User: A leucine on one of the target's strands lies where the helix and first strand of a 71-residue minibinder come together. The target is a DUF4625 domain-containing protein from Pontibacter.

Target sequence: MKFTKLLASAVMVVSLTACEDVFEDGSLQPDGSKPALTIRNPTNNQKLSKSSGLRVKLTASDKDKVKELQVRVRAVGGDADHINFTTLPDKKILEFDTLLNASDLPQGDYTLWIQATDFRTNVSTGEVLFSVK

Starting binder: SEFEERRRLQKEIIELLQELIEKYGLESATVLFFPGGGADVYLFSKKGVEPIKTKSYKMMIQLLKNMLKQQ

The two are predicted to dock like this:
Amino acid sequence: MKFTKLLASAVMVVSLTACEDVFEDGSLQPDGSKPALTIRNPTNNQKLSKSSGLRVKLTASDKDKVKELQVRVRAVGGDADHINFTTLPDKKILEFDTLLNASDLPQGDYTLWIQATDFRTNVSTGEVLFSVK
Amino acid sequence: SEFEERRRLQKEIIELLQELIEKYGLESATVLFFPGGGADVYLFSKKGVEPIKTKSYKMMIQLLKNMLKQQ
């Protein structure tokens, strides 16, 4: 079976990198039942050109494994998702670093919305504002 | 509404992908949902990446269900 990797116009490279699959069990559970989510790129209010693309760099972790990571890009004041994808990493530590094609994003202001869900249905969300020049 | 139906179909695809990961021991899966109703799925295993591309969510659902019934 021969597979030629051709990227869709909305996603240039989709790759998942496992940094480390180490489980440290804290015996007290009133704490971080939600995934820990840190969005490293874009930075808030970052200005992008269409040609540079939108780099989405984040770390998500959960003792109950990250089940689902949803990524949506929507224009401020709009209802439609310009970018909408979901990855199912099935691992405790997800290092996500993907360059998304911004050529189809009209000039304007956008919200990047990220949601991480663990296998116990706990949810963490993050939102970052950016603009396309 | 059409928006609610699209969301239901997207959720069904995600649930089917989770079942595939479990049944076949996949490392991960990714799905891209296009505004025009198409879906691209990438299944990641130790053997590599298997892309599945369809023009509609319903077609993707049927393909994934068929994969779950085989083997």
């Amino acid at each position: 079976m021969k597979f030629t990797k051709l990227l869709a116009s909305a996603v240039m490279v989709v790759s998942l990198t496992a940094c480390e699959d180490v489980f440290e069990d804290g015996s007290l559970q009133p704490d971080g039942s939600k995934p820990a989510l840190t969005i490293r790129n874009p930075t808030n209010n970052q200005k992008l050109s269409k040609s540079s693309g939108l780099r989405v760099k984040l770390t998500a972790s959960d003792k109950d494994k990250v089940k689902e990571l949803q990524v949506r890009v929507r224009a401020v004041g709009g209802d439609a998702d310009h970018i909408n994808f979901t990855t199912l990493p099935d691992k405790k530590i997800l290092e996500f670093d993907t360059l998304l094609n911004a050529s189809d994003l009209p000039q304007g202001d956008y919200t990047l919305w990220i949601q991480a869900t663990d296998f116990r249905t706990n949810v963490s969300t993050g939102e970052v504002l950016f603009s396309v020049k | 509404s059409e928006f609610e139906e699209r969301r239901r179909l997207q959720k069904e695809i995600i649930e089917l992908l989770q079942e595939l990961i479990e049944k076949y021991g996949l490392e991960s899966a990714t799905v891209l949902f296009f505004p025009g109703g198409g879906a691209d799925v990438y299944l990641f295993s130790k053997k590599g990446v298997e892309p599945i591309k369809t023009k509609s969510y319903k077609m993707m659902i049927q393909l994934l269900k068929n994969m779950l019934k085989q083997q």

How do they meet?

Advisor: Binder residues 29 to 33 pair backbone to backbone with the target strand running from Asn84 to that leucine, Leu88, while the binder's first helix rests against Thr86, Leu88 and Lys67. Every structure and binding outcome here is a computer prediction, with nothing measured.

User: Binder Phe33 lies against target Asn84, and their backbones hydrogen-bond. Would F33N be an upgrade?

Advisor: No, the prediction is more of a wash, so the starting design remains the running best. The pose shifts, but Asn33 keeps both interactions, suggesting that the ring is dispensable.

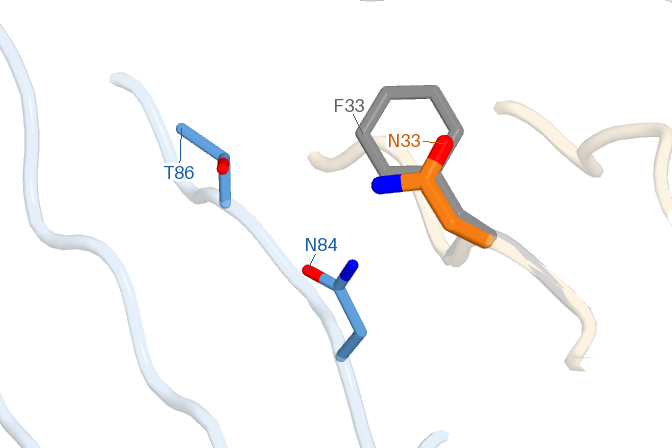
F33N near target Asn84 and Thr86, with the old side chain gray, the new one orange and target residues blue. In every panel, a dashed line is a polar contact in that particular model; some don't hold up in repeat predictions, and the text doesn't count them.

User: If we make F33D/K53L, changing that phenylalanine and a lysine with no steady target contact, do we lose affinity?

Advisor: Yes, predicted affinity falls sharply, and no reliable pose emerges. A negative charge beside the paired strands may be unwelcome, but either edit could be responsible.

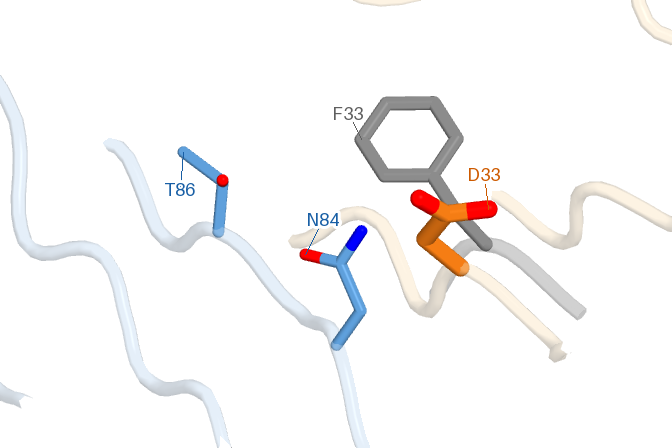
F33D near target Asn84 and Thr86.

User: Binder Phe3 has no lasting target contact, and Ile21 rests on target Leu88. Is binding impaired by F3E/I21M?

Advisor: Not at all; predicted binding is enhanced, and both edits enter the running best. In a shifted pose, Glu3 grazes target Asp79 and Met21 still meets Leu88. Flexible methionine may fit that leucine better, though the edits' contributions cannot be separated.

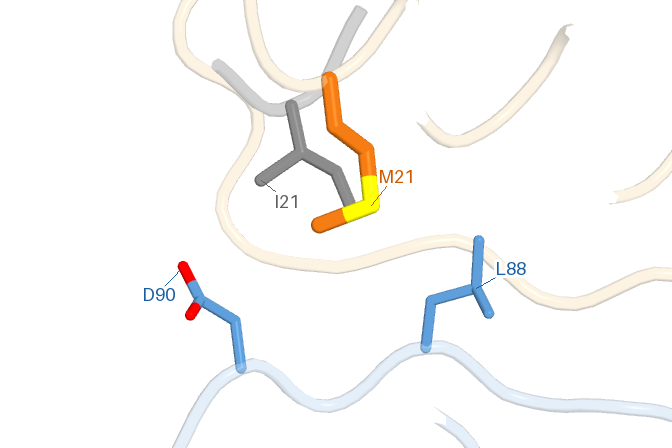
I21M beside target Leu88 and Asp90.

User: Binder Ala29 hydrogen-bonds through its backbone to target Thr87 and Leu88, and Leu32 leans on target Phe85. Does A29V/L32R bind more tightly than the running best?

Advisor: No; modelled binding is far weaker, with no dependable pose. Valine might crowd the strand pairing, or arginine might put a charge in a greasy spot.

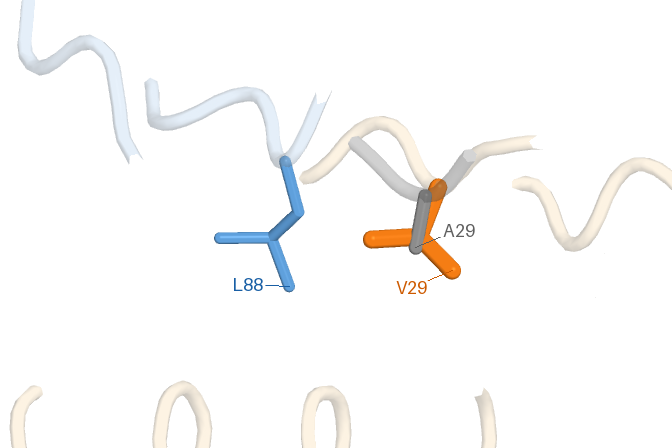
A29V beside target Leu88.

User: Binder Arg7 forms a salt bridge with target Asp81 and touches Arg72, close to the like charges of that residue and Arg74. What would you expect from R7I/L32M, which also replaces the leucine on Phe85?

Advisor: Much weaker predicted binding. The pose shifts, Ile7 has no stable contact, and Met32 meets target Pro89, Leu94 and Phe96 instead of Phe85. Losing either original interaction could matter.

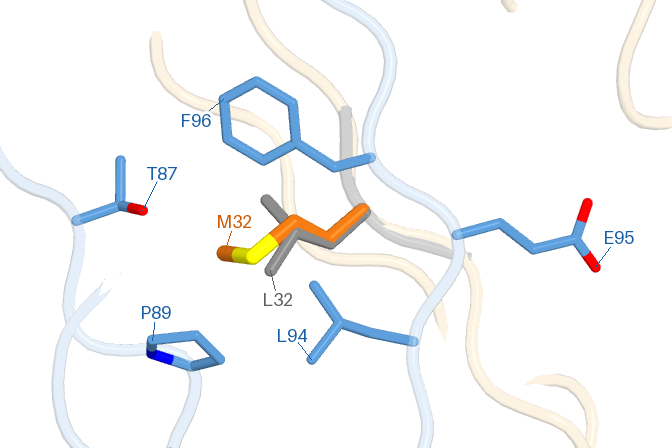
L32M with target Thr87, Pro89, Leu94, Glu95 and Phe96.

User: Does R7K alone, at that salt bridge to Asp81, cost us anything?

Advisor: Yes, it costs binding in the model. The pose moves and Lys7 holds no steady contact. Charge alone seems insufficient; arginine's reach and broad hydrogen-bonding tip may be what suit this spot.

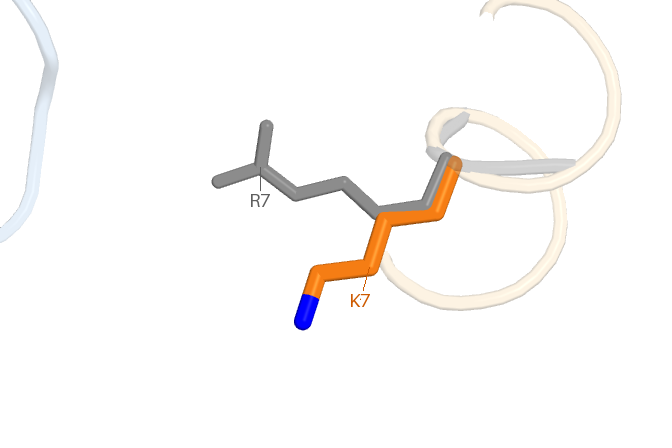
R7K, with no target residue close enough to draw.

User: Binder Gln18 sits against target Lys67 and Leu88. Suppose we swap in Q18I. Is that an upgrade?

Advisor: No, a predicted downgrade. Ile18 touches the same residues in a shifted pose, so the contacts alone don't explain it. A branched, nonpolar side chain may suit this partly charged patch poorly.

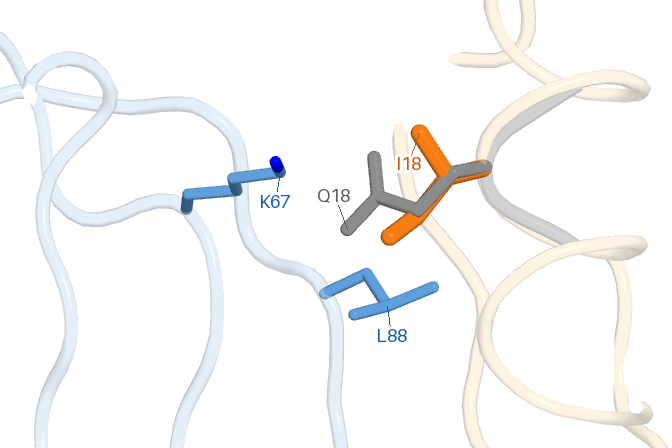
Q18I beside target Lys67 and Leu88.

User: A29V/F33L alters the binder residues paired with target Leu88 and Asn84. Do we lose affinity?

Advisor: Yes, computed affinity drops steeply, and the pose is unresolved. Both variants containing A29V behave this way, which casts suspicion on valine, but it never appears alone.

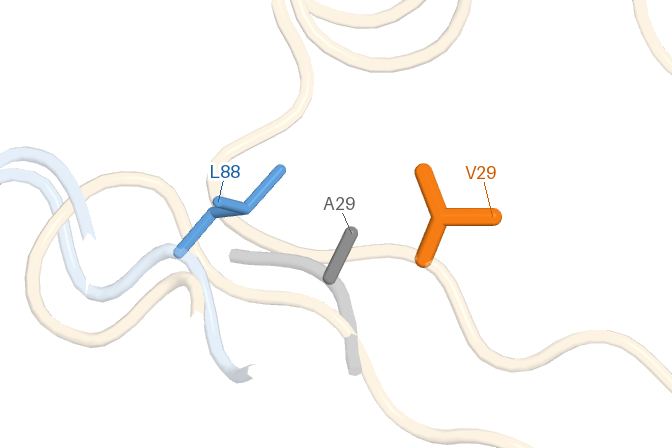
A29V next to target Leu88.

User: Is binding impaired by Q18H, again replacing the glutamine on target Lys67 and Leu88?

Advisor: No, it is predicted to improve, and this variant becomes the running best. With a shift in pose, His18 keeps those neighbours and also touches and hydrogen-bonds to target Glu68. Its ring probably offers both a packing surface and a well-placed polar group, a combination that isoleucine lacks.

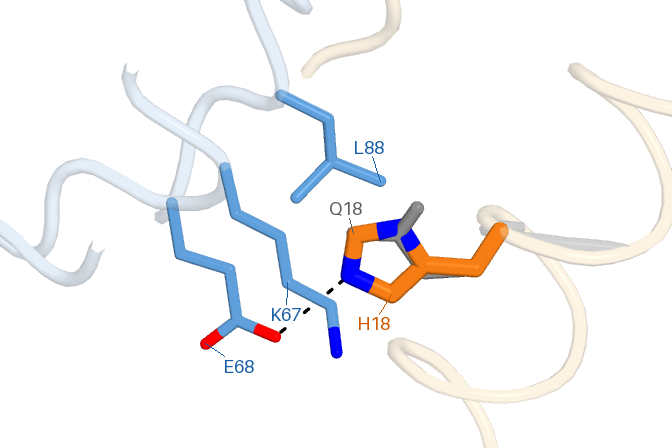
Q18H among target Lys67, Glu68 and Leu88.

User: Binder Val49 has no consistent target contact in the running best. Does the V49M variant bind more tightly?

Advisor: No, predicted binding is essentially unchanged, and Val49 stays. The pose shifts, but methionine finds no steady partner either, so this position probably contributes little.

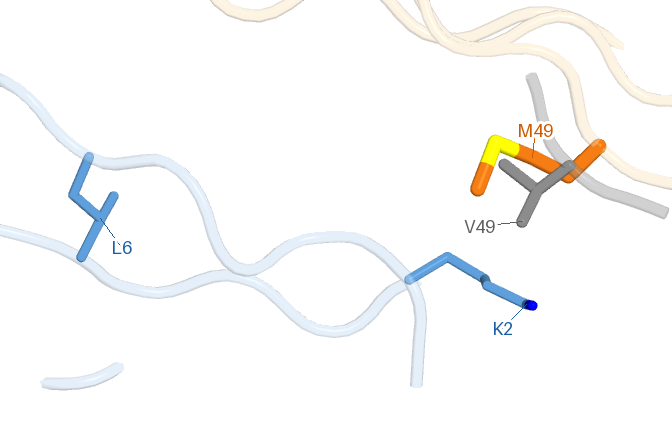
V49M near target Lys2 and Leu6.

User: What should F33Y/S45V do? Binder Phe33 pairs with target Asn84, while Ser45, in a loop, has no regular target contact.

Advisor: Probably weaken binding. Tyr33 retains the Asn84 interactions, Val45 remains without a partner, and binder Ile14 gains contact with Leu88 as the pose shifts. Nothing there accounts for the loss, and neither edit is isolated.

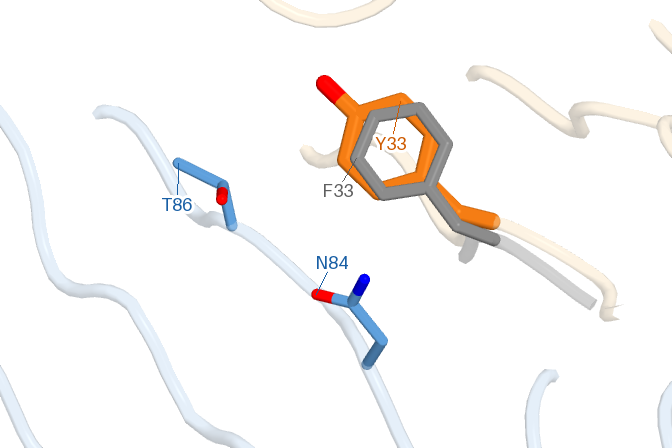
F33Y near target Asn84 and Thr86.

User: Binder Pro35, in a loop, just brushes target Asp81. Does P35W cost us anything?

Advisor: Yes, a great deal of predicted binding, and no trustworthy pose remains. Tryptophan may be too bulky here, or proline may shape the loop leaving the paired strand.

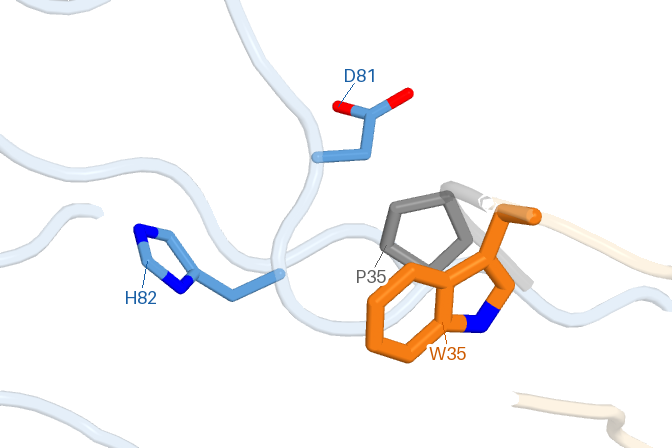
P35W near target Asp81 and His82.

User: Binder His18 touches target Lys67 and Leu88 and hydrogen-bonds to Glu68. Would H18K be an upgrade?

Advisor: No, a large downgrade in the model. The binder adopts a different pose, in which Lys18 has no stable contact. Although lysine could in principle pair with Glu68, repulsion from Lys67 and loss of the ring may outweigh that.

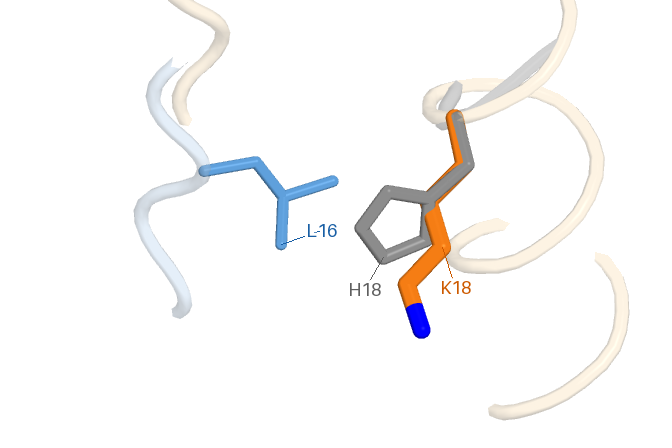
H18K with target Leu16.

User: Binder Thr30 lies against target Thr87 and hydrogen-bonds to it. If we make T30H, do we lose affinity?

Advisor: Yes, predicted affinity falls a long way. His30 still bonds to Thr87 and adds target Leu16 and Phe85, while binder Val31 now packs against Thr86 in a shifted pose. The extra contacts don't explain a loss; perhaps threonine's compact shape and preference for strands matter more.

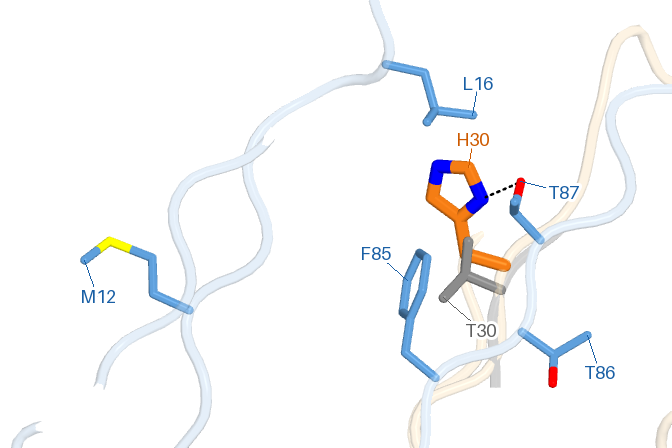
T30H with target Met12, Leu16, Phe85, Thr86 and Thr87.

User: Is binding impaired by L17I/S45P? Binder Leu17 rests on target Leu88, and Ser45 has no steady partner.

Advisor: Yes, severely, according to the prediction. The pose shifts, yet Ile17 still meets Leu88 and Pro45 gains no contact. Isoleucine might fit the helix less well, or proline might distort the loop; the contacts cannot tell us which.

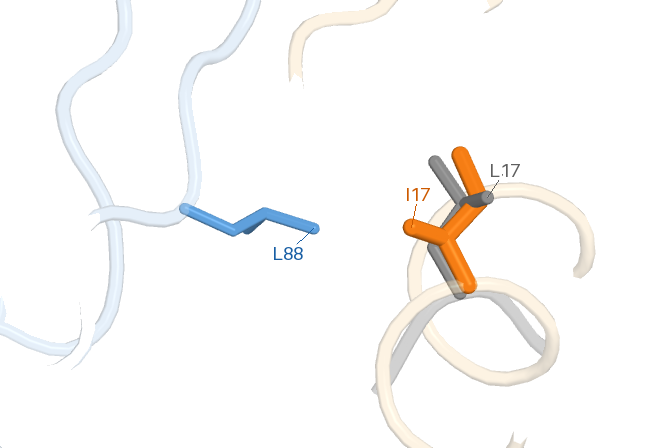
L17I beside target Leu88.

User: Binder Leu32 nestles against target Met12 and Phe85. Does L32I bind more tightly than the running best?

Advisor: No, computed binding is about the same, so Leu32 stays. Ile32 loses Met12 but keeps Phe85, suggesting that the phenylalanine is the more important partner.

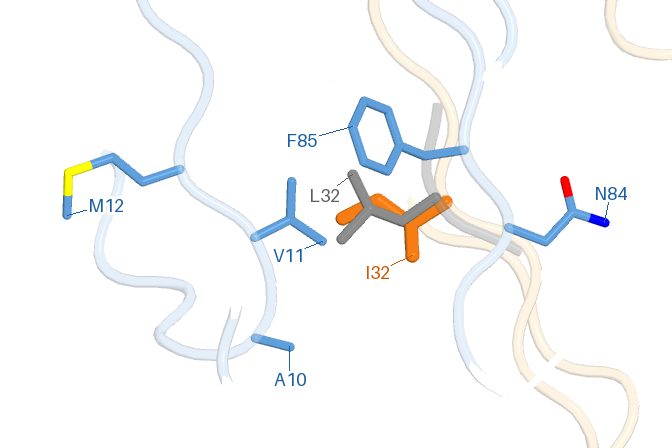
L32I with target Ala10, Val11, Met12, Asn84 and Phe85.

User: Which design is best overall?

Advisor: The one carrying F3E/Q18H/I21M. Its predicted binding is far better than that of the starting design, and its interface is modelled with confidence.

Final binder: SEEEERRRLQKEIIELLHELMEKYGLESATVLFFPGGGADVYLFSKKGVEPIKTKSYKMMIQLLKNMLKQQ

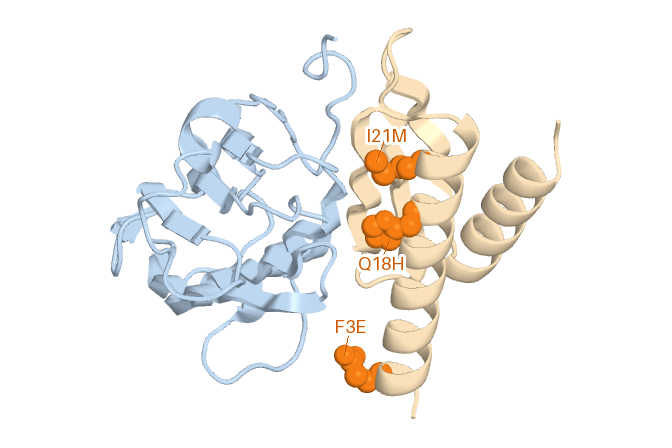
The final complex, with the target pale blue, the binder pale orange and side chains that differ from the start as orange spheres.

User: What does this target want from a binder?

Advisor: The predictions favor a strand whose backbone, at binder positions 29, 31 and 33, pairs with target Leu88, Thr86 and Asn84. Along it, they favor keeping small Ala29, Thr30 against target Thr87, and leucine or isoleucine at 32 against target Phe85. Position 33 accepts asparagine as well as phenylalanine.

On the helix, they favor nonpolar side chains: Ile14 over target Glu68 and Thr86, and Leu17 and Met21 on target Leu88, with Met21 supported only alongside Glu3. Histidine is the best of the residues tried at 18, where it hydrogen-bonds to target Glu68, and arginine is preferred to lysine at 7.

The single edits to avoid are R7K, isoleucine or lysine at 18, T30H and P35W. A29V and charged residues at 32 or 33 also deserve caution, though their poor predictions come only from combined edits.